# Designing a minibinder against GldH

A loop arginine is the most distinctive residue of this site on GldH, a gliding motility lipoprotein from an unclassified Bacteroidota bacterium. Both helices at the interface of the 64-residue starting binder touch it. All structures and binding changes described here are computed predictions rather than experimental observations.

Target sequence, possibly a single domain of the protein: MKNSVGLFLLIGLLAVACNRNEPISQFHTFPNATWARFENLDFEFPVEDIEKGYDFTIILKHTAKFPADALSINVVMNTPGGEERIRDHNLFLKDRDGVFIGYETDGIFNRTIKLREGMKFQEPGLVKFDIENLMTKYYTPGIIEIGIVMEVAEE

Starting binder: PTEKELRQAARIVLHAERAGDMGAKEAFYEIFFEDDGEDSFDGSEEEYWEIVLEIIEEIEEAEQ

Predicted complex (target, then binder):
């Protein structure tokens, strides 16, 4: 009786795992909503179907304590085929009037920034992202969380 | 500081200069001498400036 219940639960878990079109996301939460210069971020995403394109989106949560117009970052992407792509980004968090962009709830601003759209890979495997802080001050206050979301691109 | 940290510092300097926010040496000084009175690097200012400049040259060469 006890062993039969355990087996049914295992089967249920396998069925849930078969619904793989869900977006995959990874997040990093910063202590005291403060990003220290050398607190570098690493994210990994499995890509199995090279016939599909993929979207990569940065999700950013921040407060009004963020002191600049843009959060400057370096993004290194390593593809399963061994390609390395390096780019600096300015993630504008304020408009030209100095007003924070995005939806705000309880003092927390949520920003969604497209990083890549419809990207295809030559080989299956892990796509790796390394993110570095490029702000000139050692501490960047007001940054709660940074994540990357991978989705299968719509056609 | 580690080689990785010096490389990140060089990227910060290059990025600040390219954005037009400040000159490269000014950005280096902001990194090296924090306003809070805490140095980001231990050691000779001139030695680290030369290392940062060499790394910037490497980054620019790799972009060609």
């Amino acid at each position: 009786m006890k062993n039969s219940v355990g087996l049914f639960l295992l089967i249920g878990l396998l069925a849930v795992a078969c619904n793989r079109n869900e977006p995959i996301s990874q997040f990093h939460t910063f202590p005291n909503a403060t990003w220290a210069r050398f607190e570098n971020l690493d994210f990994e995403f499995p890509v199995e179907d090279i016939e599909k394109g993929y979207d990569f989106t940065i999700i950013l949560k921040h407060t009004a304590k963020f002191p600049a117009d843009a959060l400057s970052i370096n993004v290194v992407m390593n593809t399963p085929g061994g390609e390395e792509r390096i780019r600096d980004h300015n993630l504008f968090l304020k408009d030209r009037d100095g007003v924070f962009i995005g939806y705000e709830t309880d003092g927390i601003f949520n920003r969604t920034i497209k990083l890549r759209e419809g990207m295809k890979f030559q080989e299956p495997g892990l796509v790796k992202f390394d993110i570095e802080n490029l702000m000139t001050k050692y501490y960047t206050p007001g940054i709660i969380e940074i994540g990357i979301v991978m989705e299968v691109a719509e056609e | 500081p580690t080689e990785k940290e010096l490389r990140q510092a060089a990227r910060i300097v290059l990025h600040a200069e390219r954005a037009g926010d400040m000159g490269a040496k000014e950005a280096f000084y902001e990194i090296f001498f924090e306003d809070d009175g805490e140095d980001s690097f231990d050691g000779s200012e001139e030695e680290y400036w030369e290392i940062v400049l060499e790394i910037i040259e490497e980054i620019e060469e790799a972009e060609q």

That arginine is target R37, and its neighbour is F38. A second target loop carries L134, T136, K137 and Y138, while nearby strands supply the polar S72, N74, D88, N90 and E132. The binder lays E5, Q8, R11, I12 and H15 of helix 1 across the site, joined by E30 and I31 of helix 2. Each design is made from, and compared with, the best one so far, called the parent.

## The binder loop beside target Y138

G37V seems to enhance affinity. The glycine, in the binder loop after helix 2, has no steady target contact, whereas valine rests against target Y138. Binder E30 stops touching target T136, but the new nonpolar contact with an aromatic ring probably outweighs that, and valine may also steady the loop. This design becomes the parent.

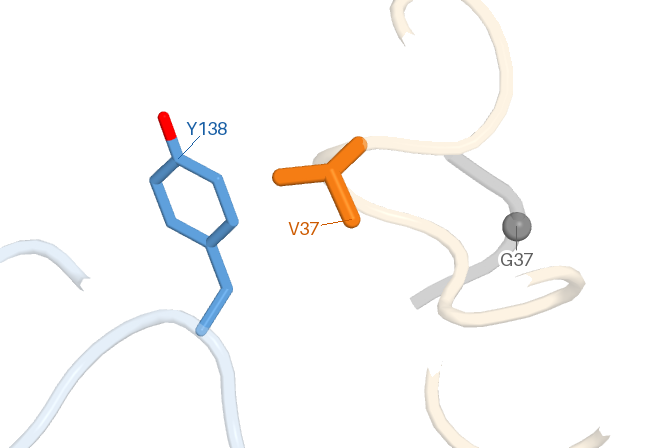
G37V beside target Y138, with the old binder laid onto the new pose, the old side chain in gray, the new one in orange and target residues in blue. Throughout, dashed lines are the polar contacts of just the one model drawn; the text goes by what most predictions agree on, which may be fewer bonds.

E5D+V37H yields a looser predicted binder. The shorter D5 still lies against target F38, and H37 reaches target Y139 as well as Y138. Binder D35 picks up target R37 and Y138, while binder E34 loses its packing against Y138. Extra contacts evidently need not help, though neither mutation can be blamed separately. The parent stays.

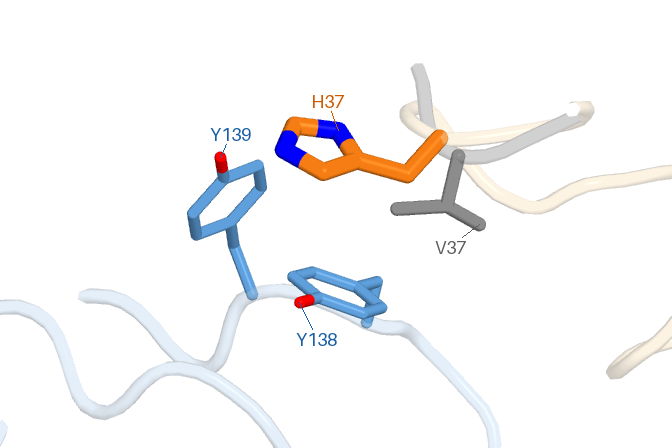
V37H with target Y138 and Y139.

D36Y+V37K makes the binder stick less tightly in the model, and is set aside. Binder D36 and V37 sit against target Y139 and Y138 respectively, and neither replacement finds a steady contact. Binder D35 takes over from E34 as the salt bridge partner of target R37 and also meets Y138, which apparently does not compensate.

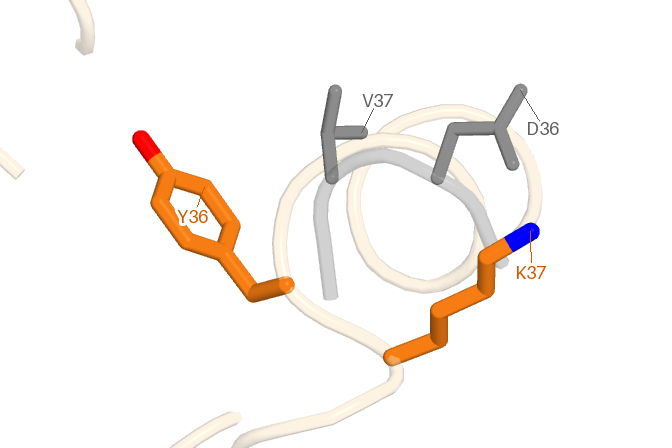
D36Y+V37K, with the old binder laid onto the new pose and no target residue close enough to draw.

## Helix 1 against the strands and target L134

With H15R+E34D, predicted binding gets worse. Binder H15 hydrogen-bonds to target S72, D88 and N90. Arginine still touches S72 and L134, but trades that network for a bond to the L134 backbone. In the binder loop, the shorter D34 keeps its bond to the target Y138 backbone but loses the R37 salt bridge and the packing against K137 and Y138. Binder R11 also lets go of target E132. Either mutation could be responsible, and neither is kept.

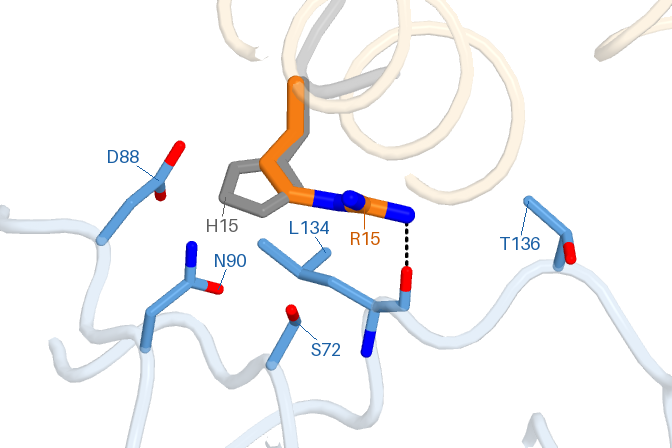
H15R with target S72, D88, N90, L134 and T136.

For I12F+E34D, the computed verdict is far worse, and the pair is dropped. The model cannot place this binder reliably, so its contacts are unknown. In the parent, I12 nestles among target R37, L134 and T136, where a phenyl ring may be too bulky, although E34D could share the blame.

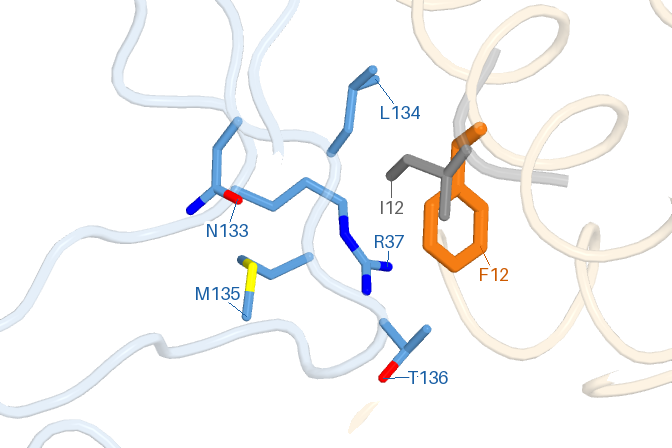
I12F with target R37, N133, L134, M135 and T136.

With H15Y+V37W in place, the binder is predicted to fall far below the parent, which stays. Again no dependable binding mode emerges. Large aromatics may crowd both the polar patch around binder H15 and the spot beside target Y138, but the two effects cannot be separated.

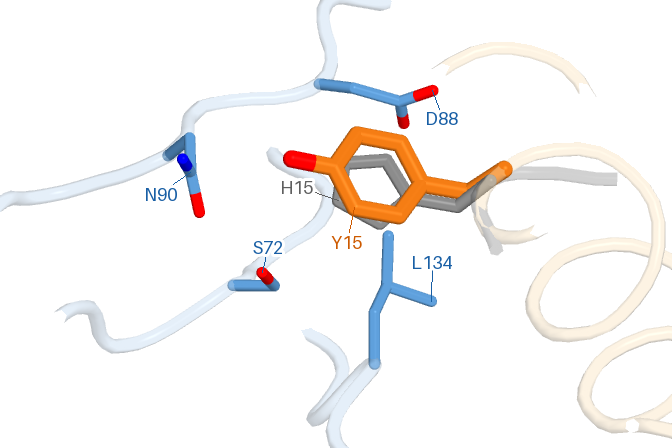
H15Y with target S72, D88, N90 and L134.

## Target F38, helix 2 and the adjoining loop

E5Q+E26D seems to strengthen binding, and becomes the parent. Binder Q5 lies against target F38 just as glutamate does, and position 26 in helix 2 has no steady target contact in either form. A neutral amide may suit an aromatic neighbour better than a charge, but the contacts do not explain the gain or assign it to one mutation.

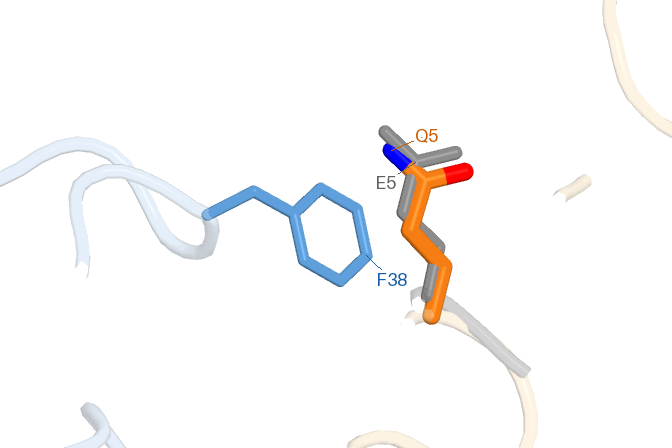
E5Q with target F38.

F33Y+S44D yields a tighter predicted binder and is carried forward as the new parent. Neither position 33, in helix 2, nor position 44, in a loop, steadily touches the target before or after. Binder E34 even loses its packing against target K137, and binder D36 against Y139. Any benefit is presumably indirect, since the contacts offer no reason for it.

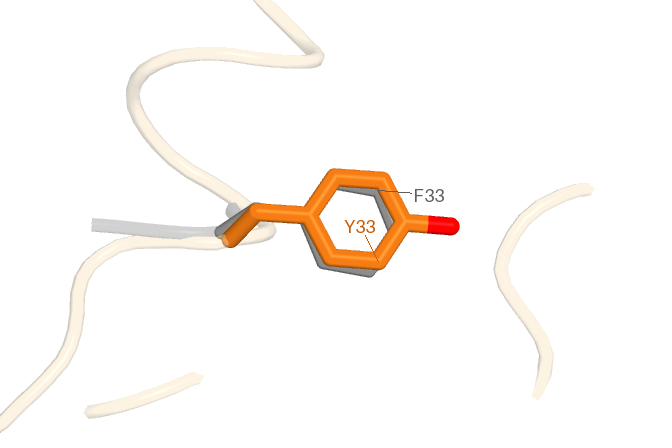
F33Y, with no target residue close enough to draw.

E30D+I31V loosens the modelled hold on the target, and is not kept. Both helix 2 side chains lose a carbon. V31 still meets target R37, but D30 gives up the salt bridge with target K137 and only grazes T136. Binder E34 switches to K137, abandoning R37 and the Y138 backbone, while binder R11 regains target E132. Glutamate's reach at position 30 may be what leaves E34 free for R37.

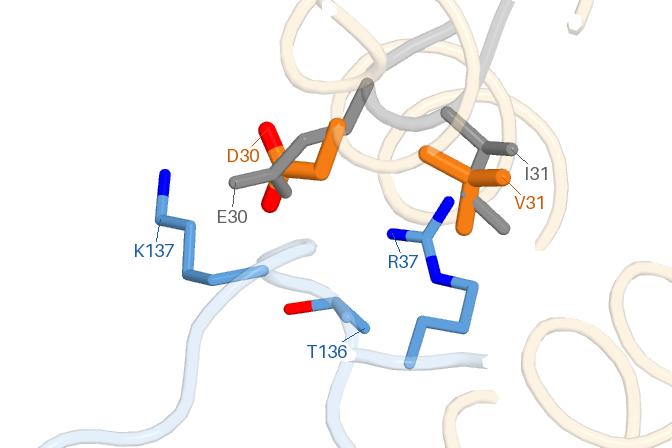
E30D+I31V with target R37, T136 and K137.

## From the polar strands to target K137

With H15N+K25E, predicted binding weakens, so the parent is retained. Binder N15 preserves the hydrogen bonds to target S72 and N90 and the contact with L134, but loses the bond to D88 and the packing against S72. Position 25 in helix 2 has no steady target contact either way. The incomplete network is a plausible cause, though the charge reversal may also matter.

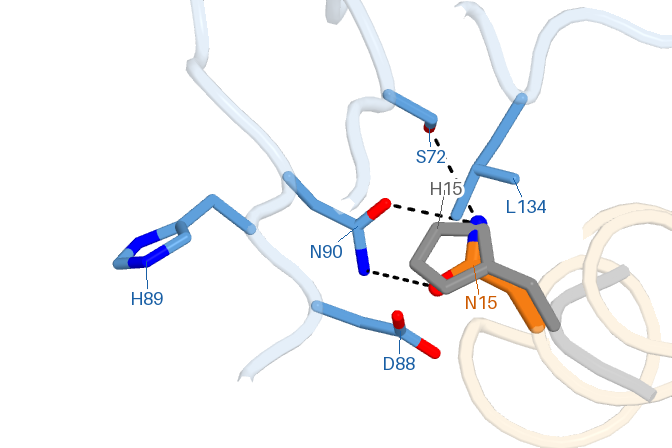
H15N with target S72, D88, H89, N90 and L134.

H15R+V37G comes out far worse in the calculation and is discarded. Binder R15 merely rests on target S72, without histidine's hydrogen bonds, and glycine gives up target Y138. Binder I12, E34 and D39 lose contacts with target T136, R37 and F38 respectively. New ones, from binder K4 to target D130 and from binder M22 and E30 to T136, suggest a shifted and poorer fit.

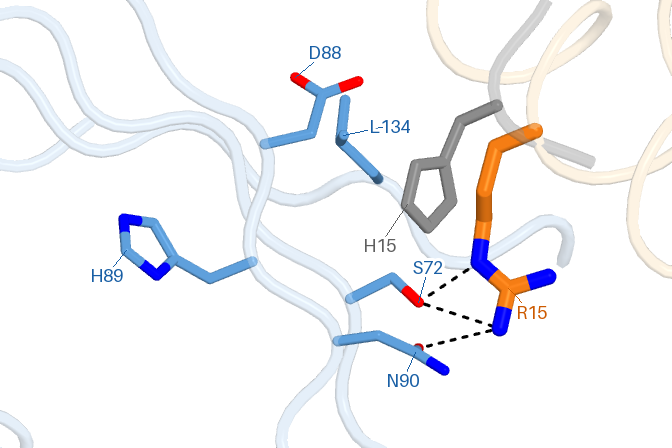
H15R with target S72, D88, H89, N90 and L134.

With Q5M in place, the binder is predicted to underperform the parent by a wide margin, so glutamine stays. Methionine still lies against target F38, and binder R11, E30 and E34 even gain contacts with target E132, T136 and K137 respectively. The contacts do not account for the drop, but a more hydrophobic side chain is not automatically better beside this ring.

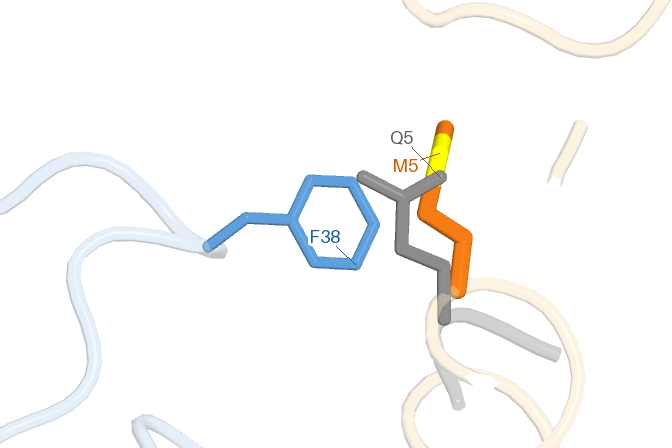
Q5M with target F38.

E30N+V37T seems to diminish affinity sharply and is not adopted. Neutral N30 cannot form the salt bridge with target K137 and hardly reaches T136. T37 has valine's shape with a hydroxyl replacing a methyl, and it loses steady contact with target Y138. As in the E30D design, binder E34 releases target R37 and the Y138 backbone while binder R11 regains E132. Lost charge and lost nonpolar surface could both contribute.

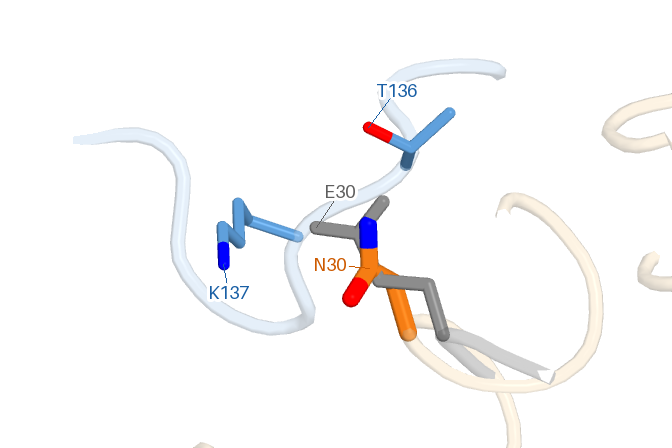
E30N with target T136 and K137.

## Around target R37

Q8E yields a far looser predicted binder, with no trustworthy placement on the target, and is dropped. In the parent, Q8 of helix 1 hydrogen-bonds to the backbone of target R37 and N133 and sits against F38 and E132. Glutamate has nearly the same shape, but lacks the amide's hydrogen bond donor and would put a negative charge beside E132. That chemistry probably explains the loss.

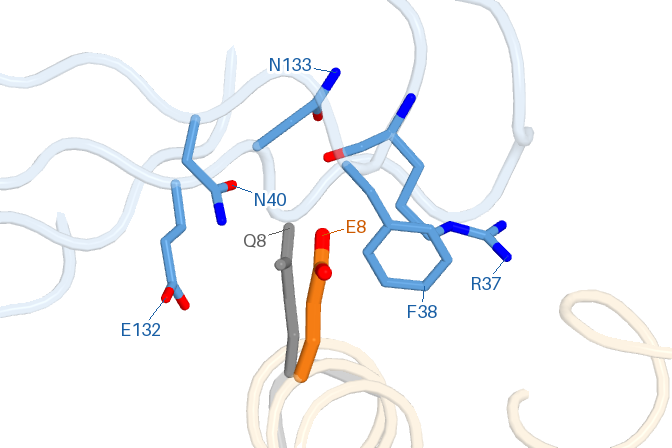
Q8E laid onto the parent's pose, with target R37, F38, N40, E132 and N133.

I31N+E34A makes the binder stick far less tightly in the model, leaving the parent in place. Binder N31 swaps nonpolar packing against target R37 for a hydrogen bond. A34 touches target Y138 and Y139 but loses the R37 salt bridge and the Y138 backbone bond. Binder D39 also releases F38 and Y138. Renewed contacts from binder R11 to target E132 and binder D36 to Y139 apparently cannot make up for this.

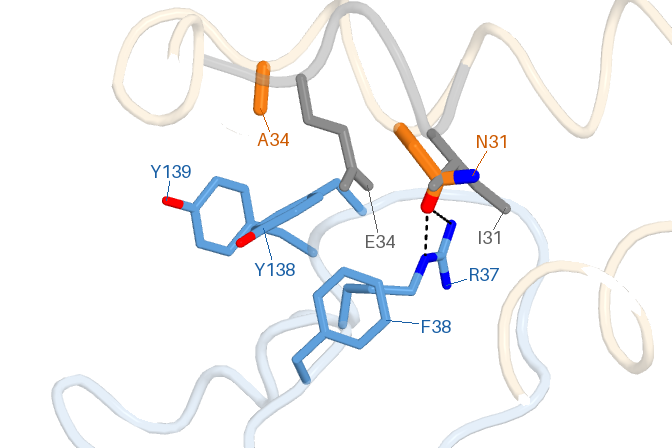
I31N+E34A with target R37, F38, Y138 and Y139, the old binder laid onto the new pose.

With I12K+E34D, predicted binding gets much worse, and the model settles on no reliable complex. Lysine would bring a positive charge next to target R37 and the nonpolar L134. E34D appears here and with I12F, but it still allows a defined complex with H15R. That points toward binder I12 as the sensitive position, without proving it. The parent stays.

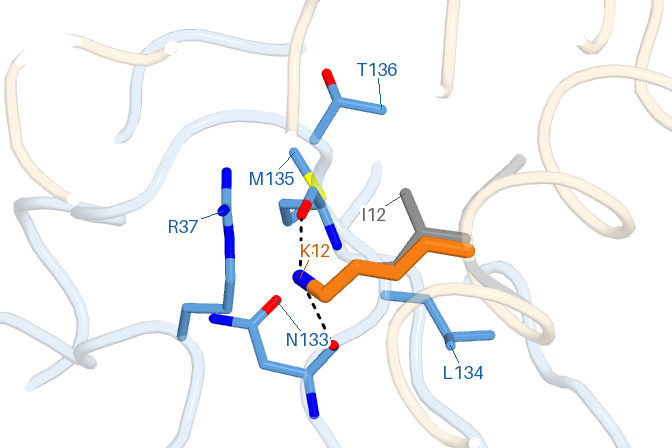
I12K with target R37, N133, L134, M135 and T136.

For E30P+I31T, the computed result is far below the parent, and the pair is set aside. Both new residues hydrogen-bond to target R37 through their backbones, and T31 adds a side-chain bond to R37 and contact with F38. However, the K137 salt bridge disappears, binder E34 loses R37 and the Y138 backbone, and binder V37 leaves Y138. Binder R11 again finds target E132. Proline may distort helix 2 and displace the loop that follows.

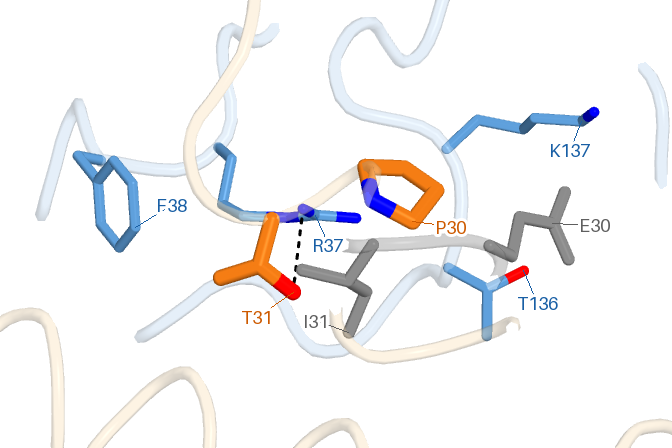
E30P+I31T with target R37, F38, T136 and K137.

With V37M in place, the binder underperforms the parent in the prediction, so valine stays. Binder M37 keeps target Y138 and reaches F38, and binder E34 regains packing against target K137. The added contacts do not explain the loss. A long, flexible side chain may simply settle here less readily than a compact one.

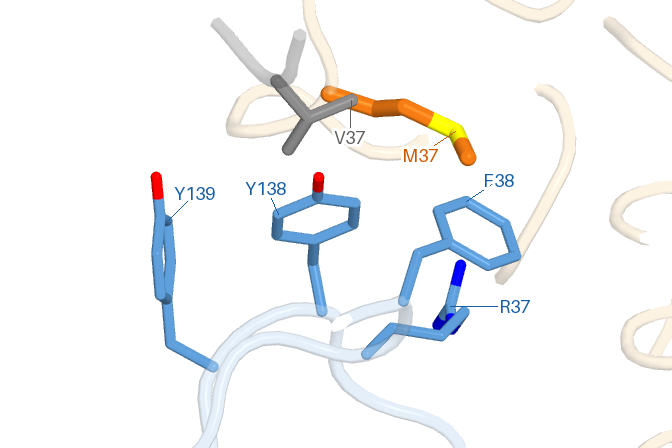
V37M with target R37, F38, Y138 and Y139.

## The interface as a whole

The best design is E5Q+E26D+F33Y+G37V+S44D. It is predicted to bind far better than the starting binder, and its interface is modelled with confidence.

Final binder: PTEKQLRQAARIVLHAERAGDMGAKDAFYEIFYEDDVEDSFDGDEEEYWEIVLEIIEEIEEAEQ

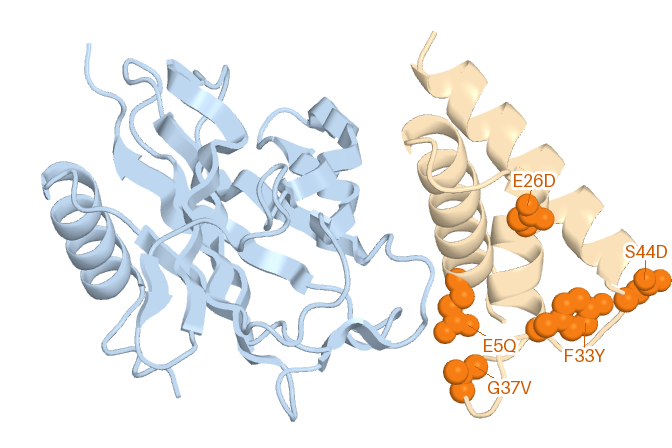
The final complex, with the target in pale blue, the binder in pale orange and side chains that differ from the start as orange spheres.

On binder helix 1, the predictions favor an amide at position 8 for the target R37 and N133 backbone, a branched aliphatic residue at 12 among R37, L134 and T136, and histidine at 15 for S72, D88 and N90. They prefer glutamine to methionine at 5, beside F38. Binder R11 rests on target N74, and restoring its salt bridge with E132 never rescues a design.

On helix 2 and the loop, they favor full-length glutamates at 30 and 34 for target K137 and R37, isoleucine at 31 against R37, and compact, nonpolar valine at 37 against Y138. Binder D39 adds contacts with F38 and Y138 but is never itself mutated.

The predictions argue against an acid at binder position 8, bulk or charge at 12, replacing H15, shortening or neutralizing the two glutamates, and polar or long side chains at 37. The evidence is most direct for Q8E, Q5M, G37V and V37M, each tested alone, while the other preferences are inferred from paired mutations.